Biochemist: This site mixes lysines and arginines with acidic side chains, exposed backbone and a small hydrophobic patch. A binder has to compensate for stripping water from the polar groups while covering the nonpolar ones. The target is a probable nicotinate-nucleotide adenylyltransferase from Eubacteriales, and the binder is a helical minibinder of 92 residues.

The target sequence is: MKTAVYFGGTFDPIHQEHIRVCDLAYNAVRPDKLMLAPAPDGLCKRAAASAEQRLQMCRIAARDRPWLEVSDIEIKQNVRYSADALFHLLEQGEYSKIWFLLGEDQFSTLPQWRGWERIVKIADILAVHRNGELLFPENTARAEQLLQQASARVRWLDETPAAVSSSKIRKDLLEGKRPQGLSDTVFAYILESGLYTGSLLDRSAAPAKLRKAR

The starting binder is: SPEEAEAMRIMAEIEAAISEAEEIIATNASEGIDGAIEGAEGLIKEGKAFLERNPFIDPALRGDLYELVSDLTALLRQLREQRERHERERRQ

Computed backbone of the complex, before any changes:
């Protein structure tokens, strides 16, 4: 029987801190697979790159880790909620146990999510705080209490502090800079695809071959 | 939406504060560090309050803002340590 970690996100673009979180989670729970699952365009309407482009960047970033799988499940199913993807994954029968990987922000709001009690019945929660301390200690403590009352299994991981974000990477690219925290191979894909230039002409000039990889 | 516009404004301000903090740290500067600390403190407070009030805005936008608040918080810690180090070196 196989186990998985499920790491949903926008990944616009995926960056080295996302990969560091994958390594941390893999070493902590030793799943058979860790799944990177980019969100569909219908859910993340404010994402700059298309779901297909974000998926491809994830594939490039993951290629050197045999345990790291990139899944198009949210895109294929056009999910509106992460829970739907988890239910579909369990229905396929490949995995008997799933760790739902969440950042602190997602964790602190989890009891407000539609169907959250079903989520914690079918998956264990693997929570990460980004800088070794909580930004929302009171909300997180309340969320943990509610999850405990629902008999959720929760494990916390601490990641090494780093000042890397997709938004900052996109801003640096717009300004013609080489961003910190972006792998050379993902950076090459971004340049070849014309992503994150910020030019309205680039976005309106209709798809080049590389932009159609969305 | 007015909520998304507010998020984007806060994000732009945090991005600018991050760039300022990174420059101060990279150059080991003492000039401007108090202003950068004060600005970062205000923006972190504003970003956290926004995230608490808006759990269900576009996940791409929400995730971006969370990352930026988290990054600025880490840089604020570094700025404070740098200021303290400069103060100790000046007294010695």
């Amino acid at each position: 029987m196989k186990t998985a970690v499920y790491f949903g996100g926008t990944f616009d673009p995926i960056h080295q801190e996302h990969i560091r979180v994958c390594d941390l989670a893999y070493n902590a729970v030793r799943p058979d697979k860790l799944m990177l699952a980019p969100a569909p365009d219908g859910l993340c309407k404010r994402a700059a790159a298309s779901a297909e482009q974000r998926l491809q960047m994830c594939r490039i970033a993951a290629r050197d880790r045999p345990w790291l799988e990139v899944s198009d499940i949210e895109i294929k199913q056009n999910v509106r909620y992460s829970a739907d993807a988890l239910f579909h994954l369990l229905e396929q029968g490949e995995y008997s146990k799933i760790w739902f990987l969440l950042g602190e922000d997602q964790f602190s709001t989890l009891p407000q999510w539609r169907g959250w009690e079903r989520i914690v019945k079918i998956a264990d929660i693997l929570a990460v705080h980004r800088n070794g301390e909580l930004l929302f200690p009171e909300n997180t403590a309340r969320a943990e209490q509610l999850l405990q009352q629902a008999s959720a299994r929760v494990r916390w991981l601490d990641e090494t502090p780093a000042a890397v974000s997709s938004s900052k990477i996109r801003k640096d690219l717009l300004e013609g800079k080489r961003p910190q925290g972006l792998s050379d191979t993902v950076f090459a894909y971004i340049l070849e695809s014309g992503l994150y230039t910020g030019s309205l002409l680039d976005r309106s000039a209709a798809p080049a071959k590389l932009r159609k990889a969305r | 939406s007015p909520e998304e516009a507010e998020a984007m404004r806060i994000m732009a301000e945090i991005e600018a504060a991050i760039s300022e903090a990174e420059e101060i740290i990279a150059t080991n500067a003492s000039e401007g560090i108090d202003g950068a600390i004060e600005g970062a403190e205000g923006l972190i407070k504003e970003g956290k309050a926004f995230l608490e009030r808006n759990p269900f805005i576009d996940p791409a936008l929400r995730g971006d803002l969370y990352e930026l608040v988290s990054d600025l918080t880490a840089l604020l810690r570094q700025l404070r340590e740098q200021r303290e180090r400069h103060e100790r070196e000046r007294r010695q």

What are the comparisons based on?

Structural biologist: Every structure and binding outcome here comes from computation, with no experimental measurement behind it. Each step modifies the best design so far and is judged against it.

Biochemist: What happens with E22K in helix 1 and E52L in helix 2?

Structural biologist: The pair is level with the start by the score, so neither is kept. Binder E22 forms a salt bridge with target K168, whereas lysine puts like charges together. Binder L52 still rests against target F136 and adds N139. The effects may cancel, or both may be small.

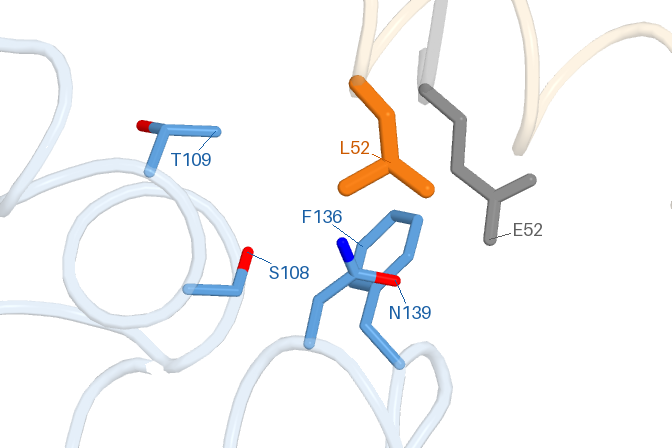
E52L is shown with the old side chain in gray, the new one in orange, and target residues including F136 and N139 in blue. Throughout, dashed lines are the polar contacts of just the one model drawn; the description keeps to bonds found in a majority of the models.

Biochemist: And D58Q, in the loop before helix 3?

Structural biologist: Predicted binding is about the same, and D58 stays. The aspartate lies against target C44 and R46 and hydrogen-bonds to the backbone of K45 and R46. Glutamine bonds to the backbone of target L43 instead and touches C44 and K45, plausibly trading one hold on this stretch for another.

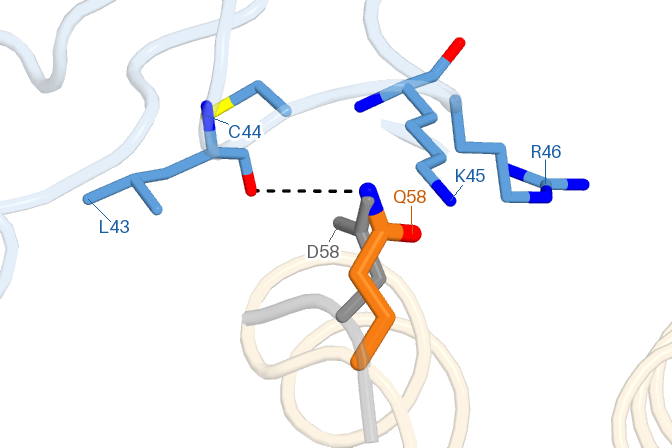
D58Q is shown beside target L43, C44, K45 and R46.

Biochemist: What about F56P in that loop, with D64E in helix 3?

Structural biologist: The score hardly distinguishes this from the start, which is retained. Proline gives up the phenylalanine's contact with target Q112. Binder E64 preserves the salt bridge to target R170 but no longer leans on S167. This step cannot separate their contributions.

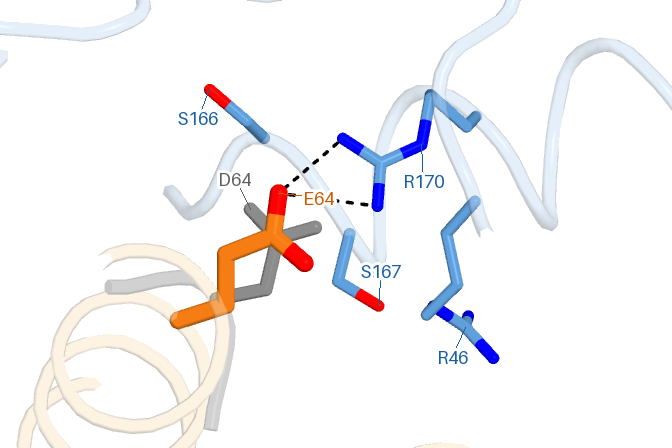
D64E is shown near target S166, S167 and R170.

Biochemist: How does E52Q fare?

Structural biologist: It is expected to bind about equally well and is not carried forward. Glutamine sits against target F136 as glutamate does, suggesting that this contact does not need the negative charge.

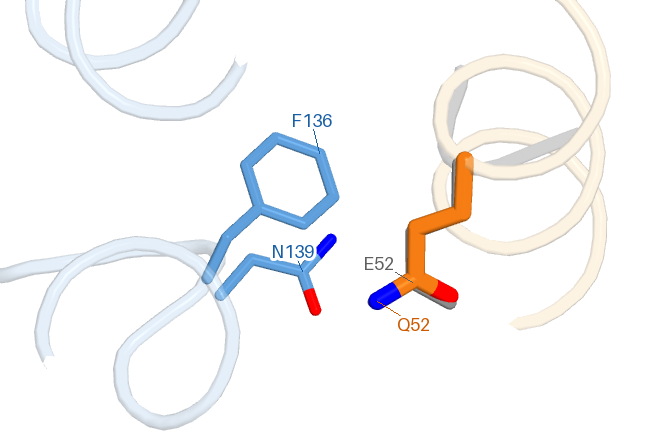
E52Q is shown with target F136 and N139.

Biochemist: What does M8L do in helix 1?

Structural biologist: By the score it makes little difference, so M8 remains. Methionine lies against target R46, while the shorter, branched leucine only grazes it. That packing seems to contribute little.

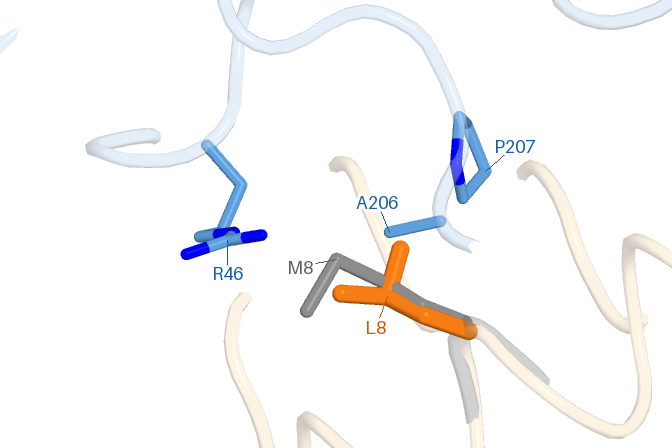
M8L is shown with target R46, A206 and P207.

Biochemist: And L68S, in helix 3?

Structural biologist: Expected binding holds steady, and leucine stays. Its packing against target S167 gives way to a hydrogen bond from the new serine, while binder E15 loses its own bond to that residue. Binder S19 gains one to target K171, so the exchanges may balance.

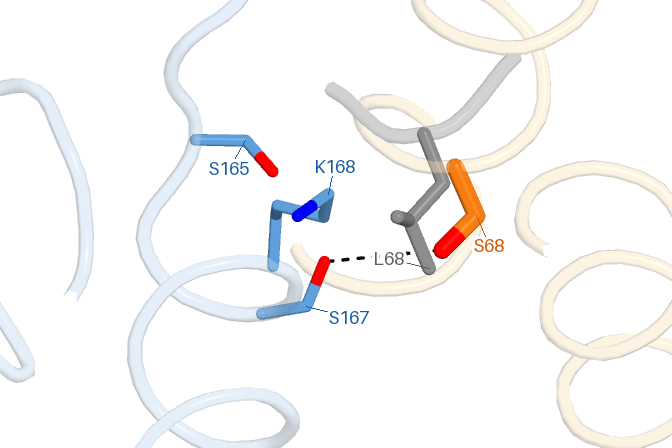
L68S is shown beside target S165, S167 and K168.

Biochemist: What comes of E15L in helix 1?

Structural biologist: This is expected to be a stronger binder, and it becomes the best design so far. Glutamate hydrogen-bonds to target S167 and touches K171; leucine nestles against both K168 and K171. Lysine has a long hydrocarbon stem beneath its charge, and leucine probably covers those stems without the cost of desolvating a carboxylate. Binder D64 also picks up a hydrogen bond to target S167.

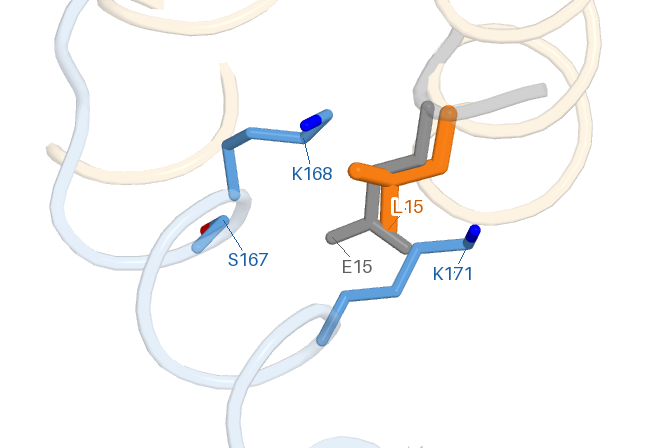
E15L is shown with target S167, K168 and K171.

Biochemist: With L15 in place, what does E22K do alone?

Structural biologist: It ties by the score and is set aside. The salt bridge to target K168 disappears, but the new lysine hydrogen-bonds to the backbone of target A163. That bridge appears replaceable, as exposed ion pairs often are.

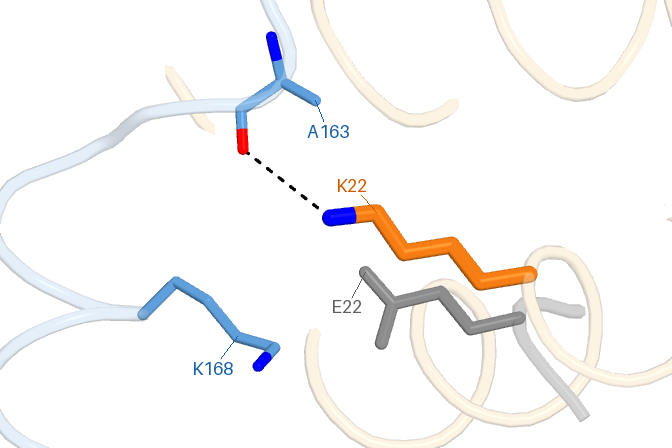
E22K is shown with target A163 and K168.

Biochemist: How about D58F together with R62H in helix 3?

Structural biologist: Predicted affinity is essentially unchanged, and neither is adopted. Phenylalanine still touches target C44 but cannot make the aspartate's hydrogen bonds. Histidine scarcely reaches target D105, with which arginine forms a salt bridge. New hydrogen bonds, from binder E52 to target N139 and binder D71 to target N131, may compensate.

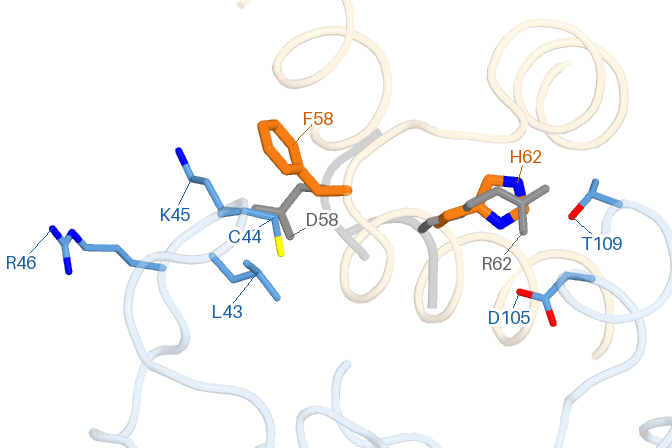
D58F and R62H are shown with target residues including C44, R46 and D105.

Biochemist: What about A60M and Y66Q, both in helix 3?

Structural biologist: That design is far inferior by the score and is dropped. Binder Y66 hydrogen-bonds to target E104 and lies against E104, D105, L135 and F136; glutamine retains only D105. Binder A60 fits against target T10, C44 and A47, whereas methionine loses C44 and reaches D12 and R46. Nearby, binder D58 loses its bonds to the target backbone. The added bulk may displace that loop, though either substitution could contribute to the decline.

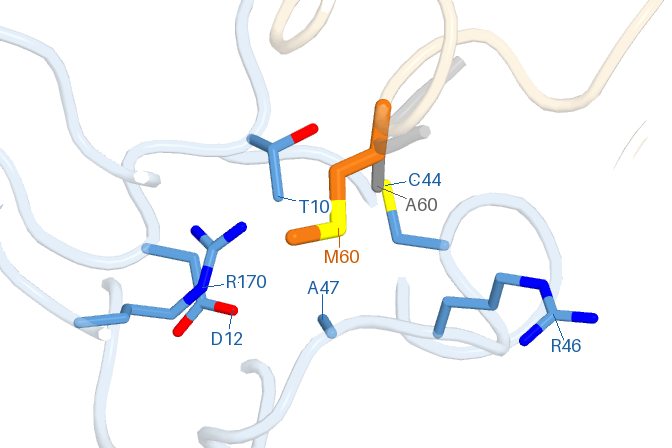
A60M is shown among target T10, D12, C44, R46 and A47.

Biochemist: And Y66Q by itself?

Structural biologist: A weaker binder is expected, so tyrosine stays. Glutamine again touches only target D105, presumably lacking the reach and broad ring needed to span E104 and the hydrophobic L135 and F136. The decline is smaller than for the pair, which suggests that A60M adds its own penalty there.

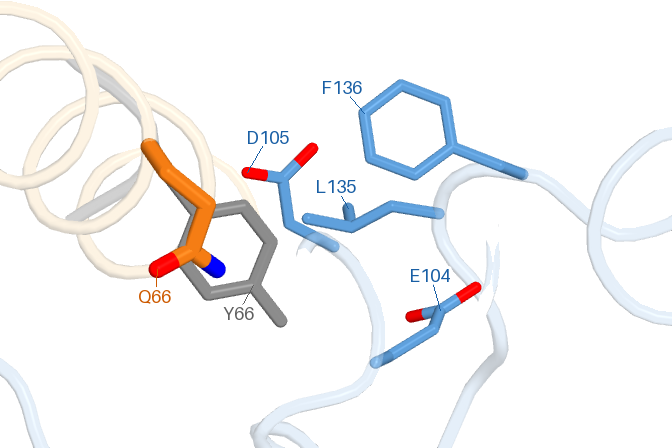
Y66Q is shown with target E104, D105, L135 and F136.

Biochemist: What follows from L15V with A60E?

Structural biologist: This is expected to be a much weaker binder, and both are discarded. Valine keeps target K171 but loses K168. Glutamate keeps only target T10 of the alanine's partners, and binder D58 again loses its bonds to the target backbone. Both designs that enlarge position 60 fare badly, hinting at limited room, but neither isolates that substitution.

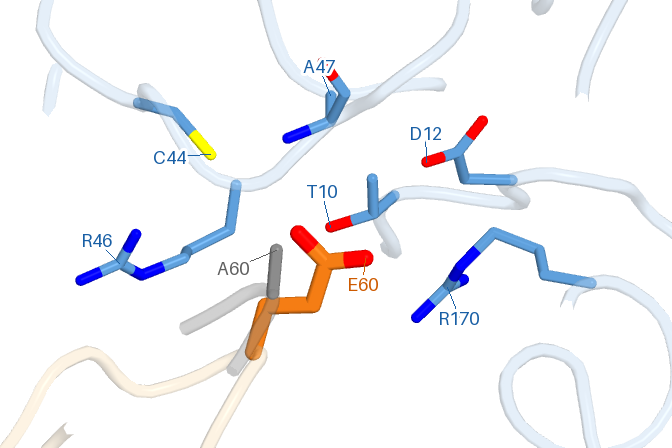
A60E is shown among target T10, D12, C44, R46 and A47.

Biochemist: And L15F, with P55S in the loop?

Structural biologist: The result is comparable by the score, leaving L15 and P55 in place. Phenylalanine covers target K168 and K171 and adds S167, consistent with a large nonpolar residue suiting this spot. Serine loses the proline's contact with target T109 and merely brushes Q112.

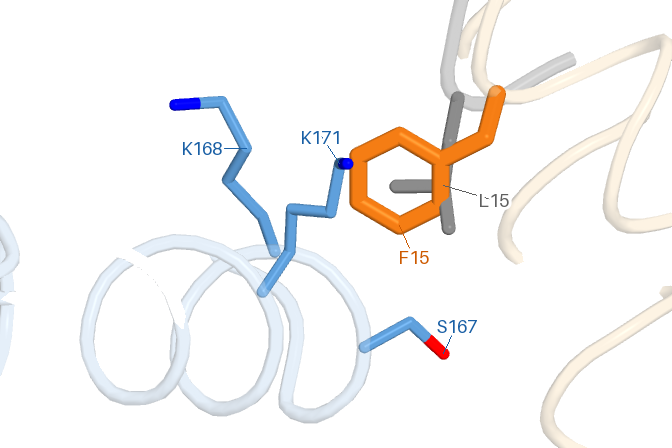
L15F is shown beside target S167, K168 and K171.

Biochemist: What does V69G do in helix 3?

Structural biologist: By the score it is far inferior, so valine is retained. Binder V69 sits against target L135, while the glycine variant cannot be placed reliably on the target, leaving its contacts unknown. Glycine removes the nonpolar side chain and tends to destabilize helices, so it may loosen the main binding helix.

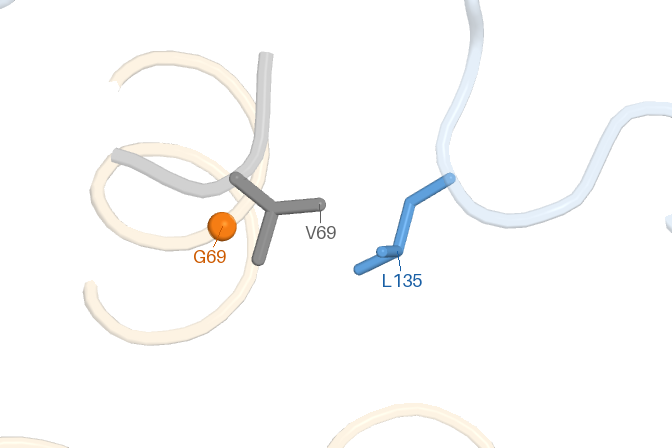
V69G is shown with target L135.

Biochemist: How does M8E compare?

Structural biologist: No appreciable change in binding is predicted, and it is not kept. Methionine only skims target R46 in this background, and glutamate forms a salt bridge with it. However, binder E4 loses its own bridge to that arginine, so one acid may simply replace another.

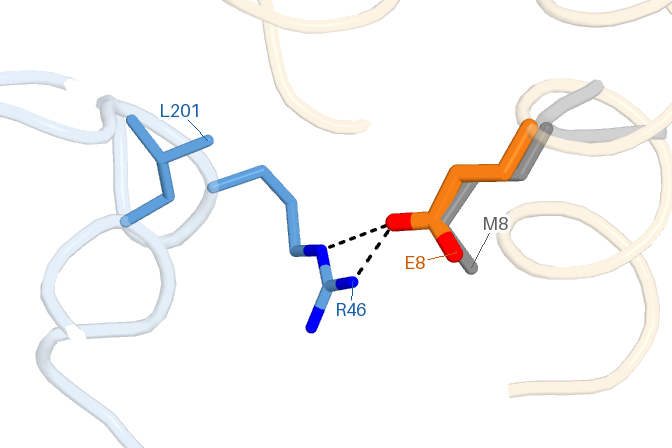
M8E is shown with target R46 and L201.

Biochemist: What about D64E on its own?

Structural biologist: It is superior by the score and joins L15 in the best design so far. Both acids pair with target R170, and glutamate gives up the hydrogen bond to S167. Its extra methylene may let helix 3 settle differently: binder R62 gains a bond to the backbone of target D105, and binder D71 and A74 engage target N131. Binder D58 loses its backbone bonds here too, so they seem dispensable. The earlier neutral step with D64E includes F56P and lacks L15, and either difference could matter.

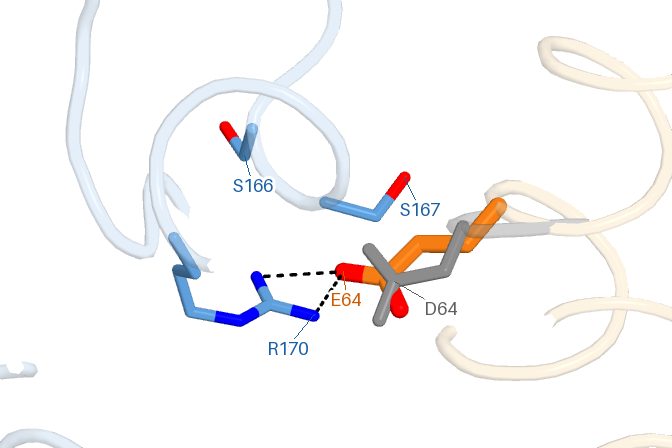
D64E is shown with target S166, S167 and R170.

Biochemist: And A16D in helix 1, with D71H in helix 3?

Structural biologist: Together they give what is expected to be a stronger binder, and both are carried forward. Binder D71 has a salt bridge with target R130, a hydrogen bond to N131 and contact with A163. Histidine instead bonds to the backbone of target A163 and S165 and to the S165 side chain, while lying against A163, V164, S165 and K168. Binder A16 has no persistent contact, and aspartate only just reaches target K171. The ring's fit is a plausible explanation, but neither substitution is tested alone.

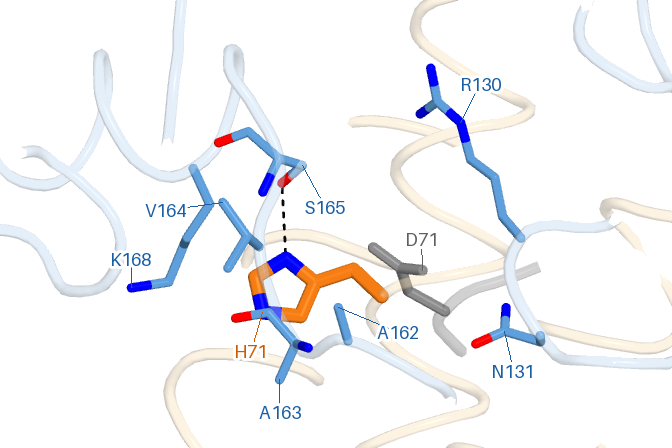
D71H is shown with target residues including R130, A163, V164, S165 and K168.

Biochemist: What does D16E do?

Structural biologist: It is on a par by the score, so D16 stays. The longer glutamate turns a marginal contact with target K171 into a salt bridge. The contacts do not explain why this brings no gain.

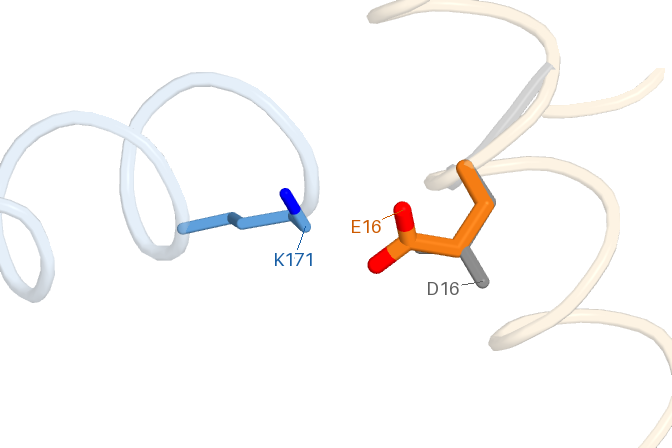
D16E is shown beside target K171.

Biochemist: Which design is best overall?

Structural biologist: The one carrying E15L, A16D, D64E and D71H. It is far superior to the start by the score, and its interface is predicted with confidence.

Its sequence is: SPEEAEAMRIMAEILDAISEAEEIIATNASEGIDGAIEGAEGLIKEGKAFLERNPFIDPALRGELYELVSHLTALLRQLREQRERHERERRQ

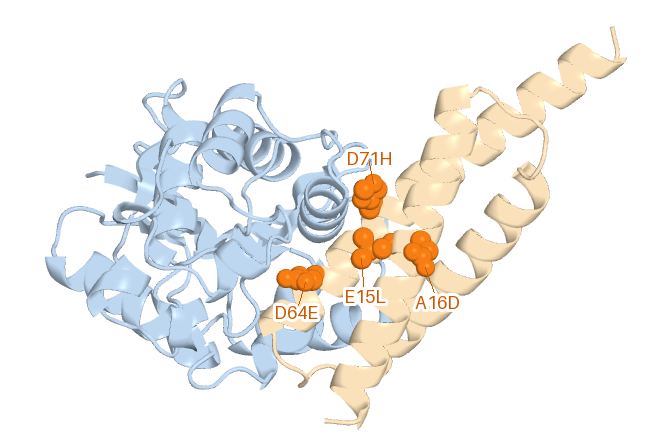
The whole complex is shown with the target in pale blue, the binder in pale orange and the side chains that differ from the start as orange spheres.

Biochemist: So what does this target want from a binder?

Structural biologist: The predictions favor an interface carried by helix 3, with tyrosine at binder position 66 against target L135 and F136, and valine at 69 against L135. They favor glutamate at 64, facing target R170, and a sizeable nonpolar residue such as leucine at 15, across target K168 and K171. Histidine at 71, along the target loop from A163 to S165, is favored in combination with aspartate at 16.

They argue against glutamine at 66, glycine at 69 and, less certainly, anything bulky or acidic in place of alanine at 60. Binder positions 8, 22, 52, 58 and 68 tolerate the substitutions tried, and a new salt bridge from 8 or 16 brings no predicted gain. Despite this site's many charges, the predictions seem to reward side chains with the shape and reach to fit it more than additional charge pairs.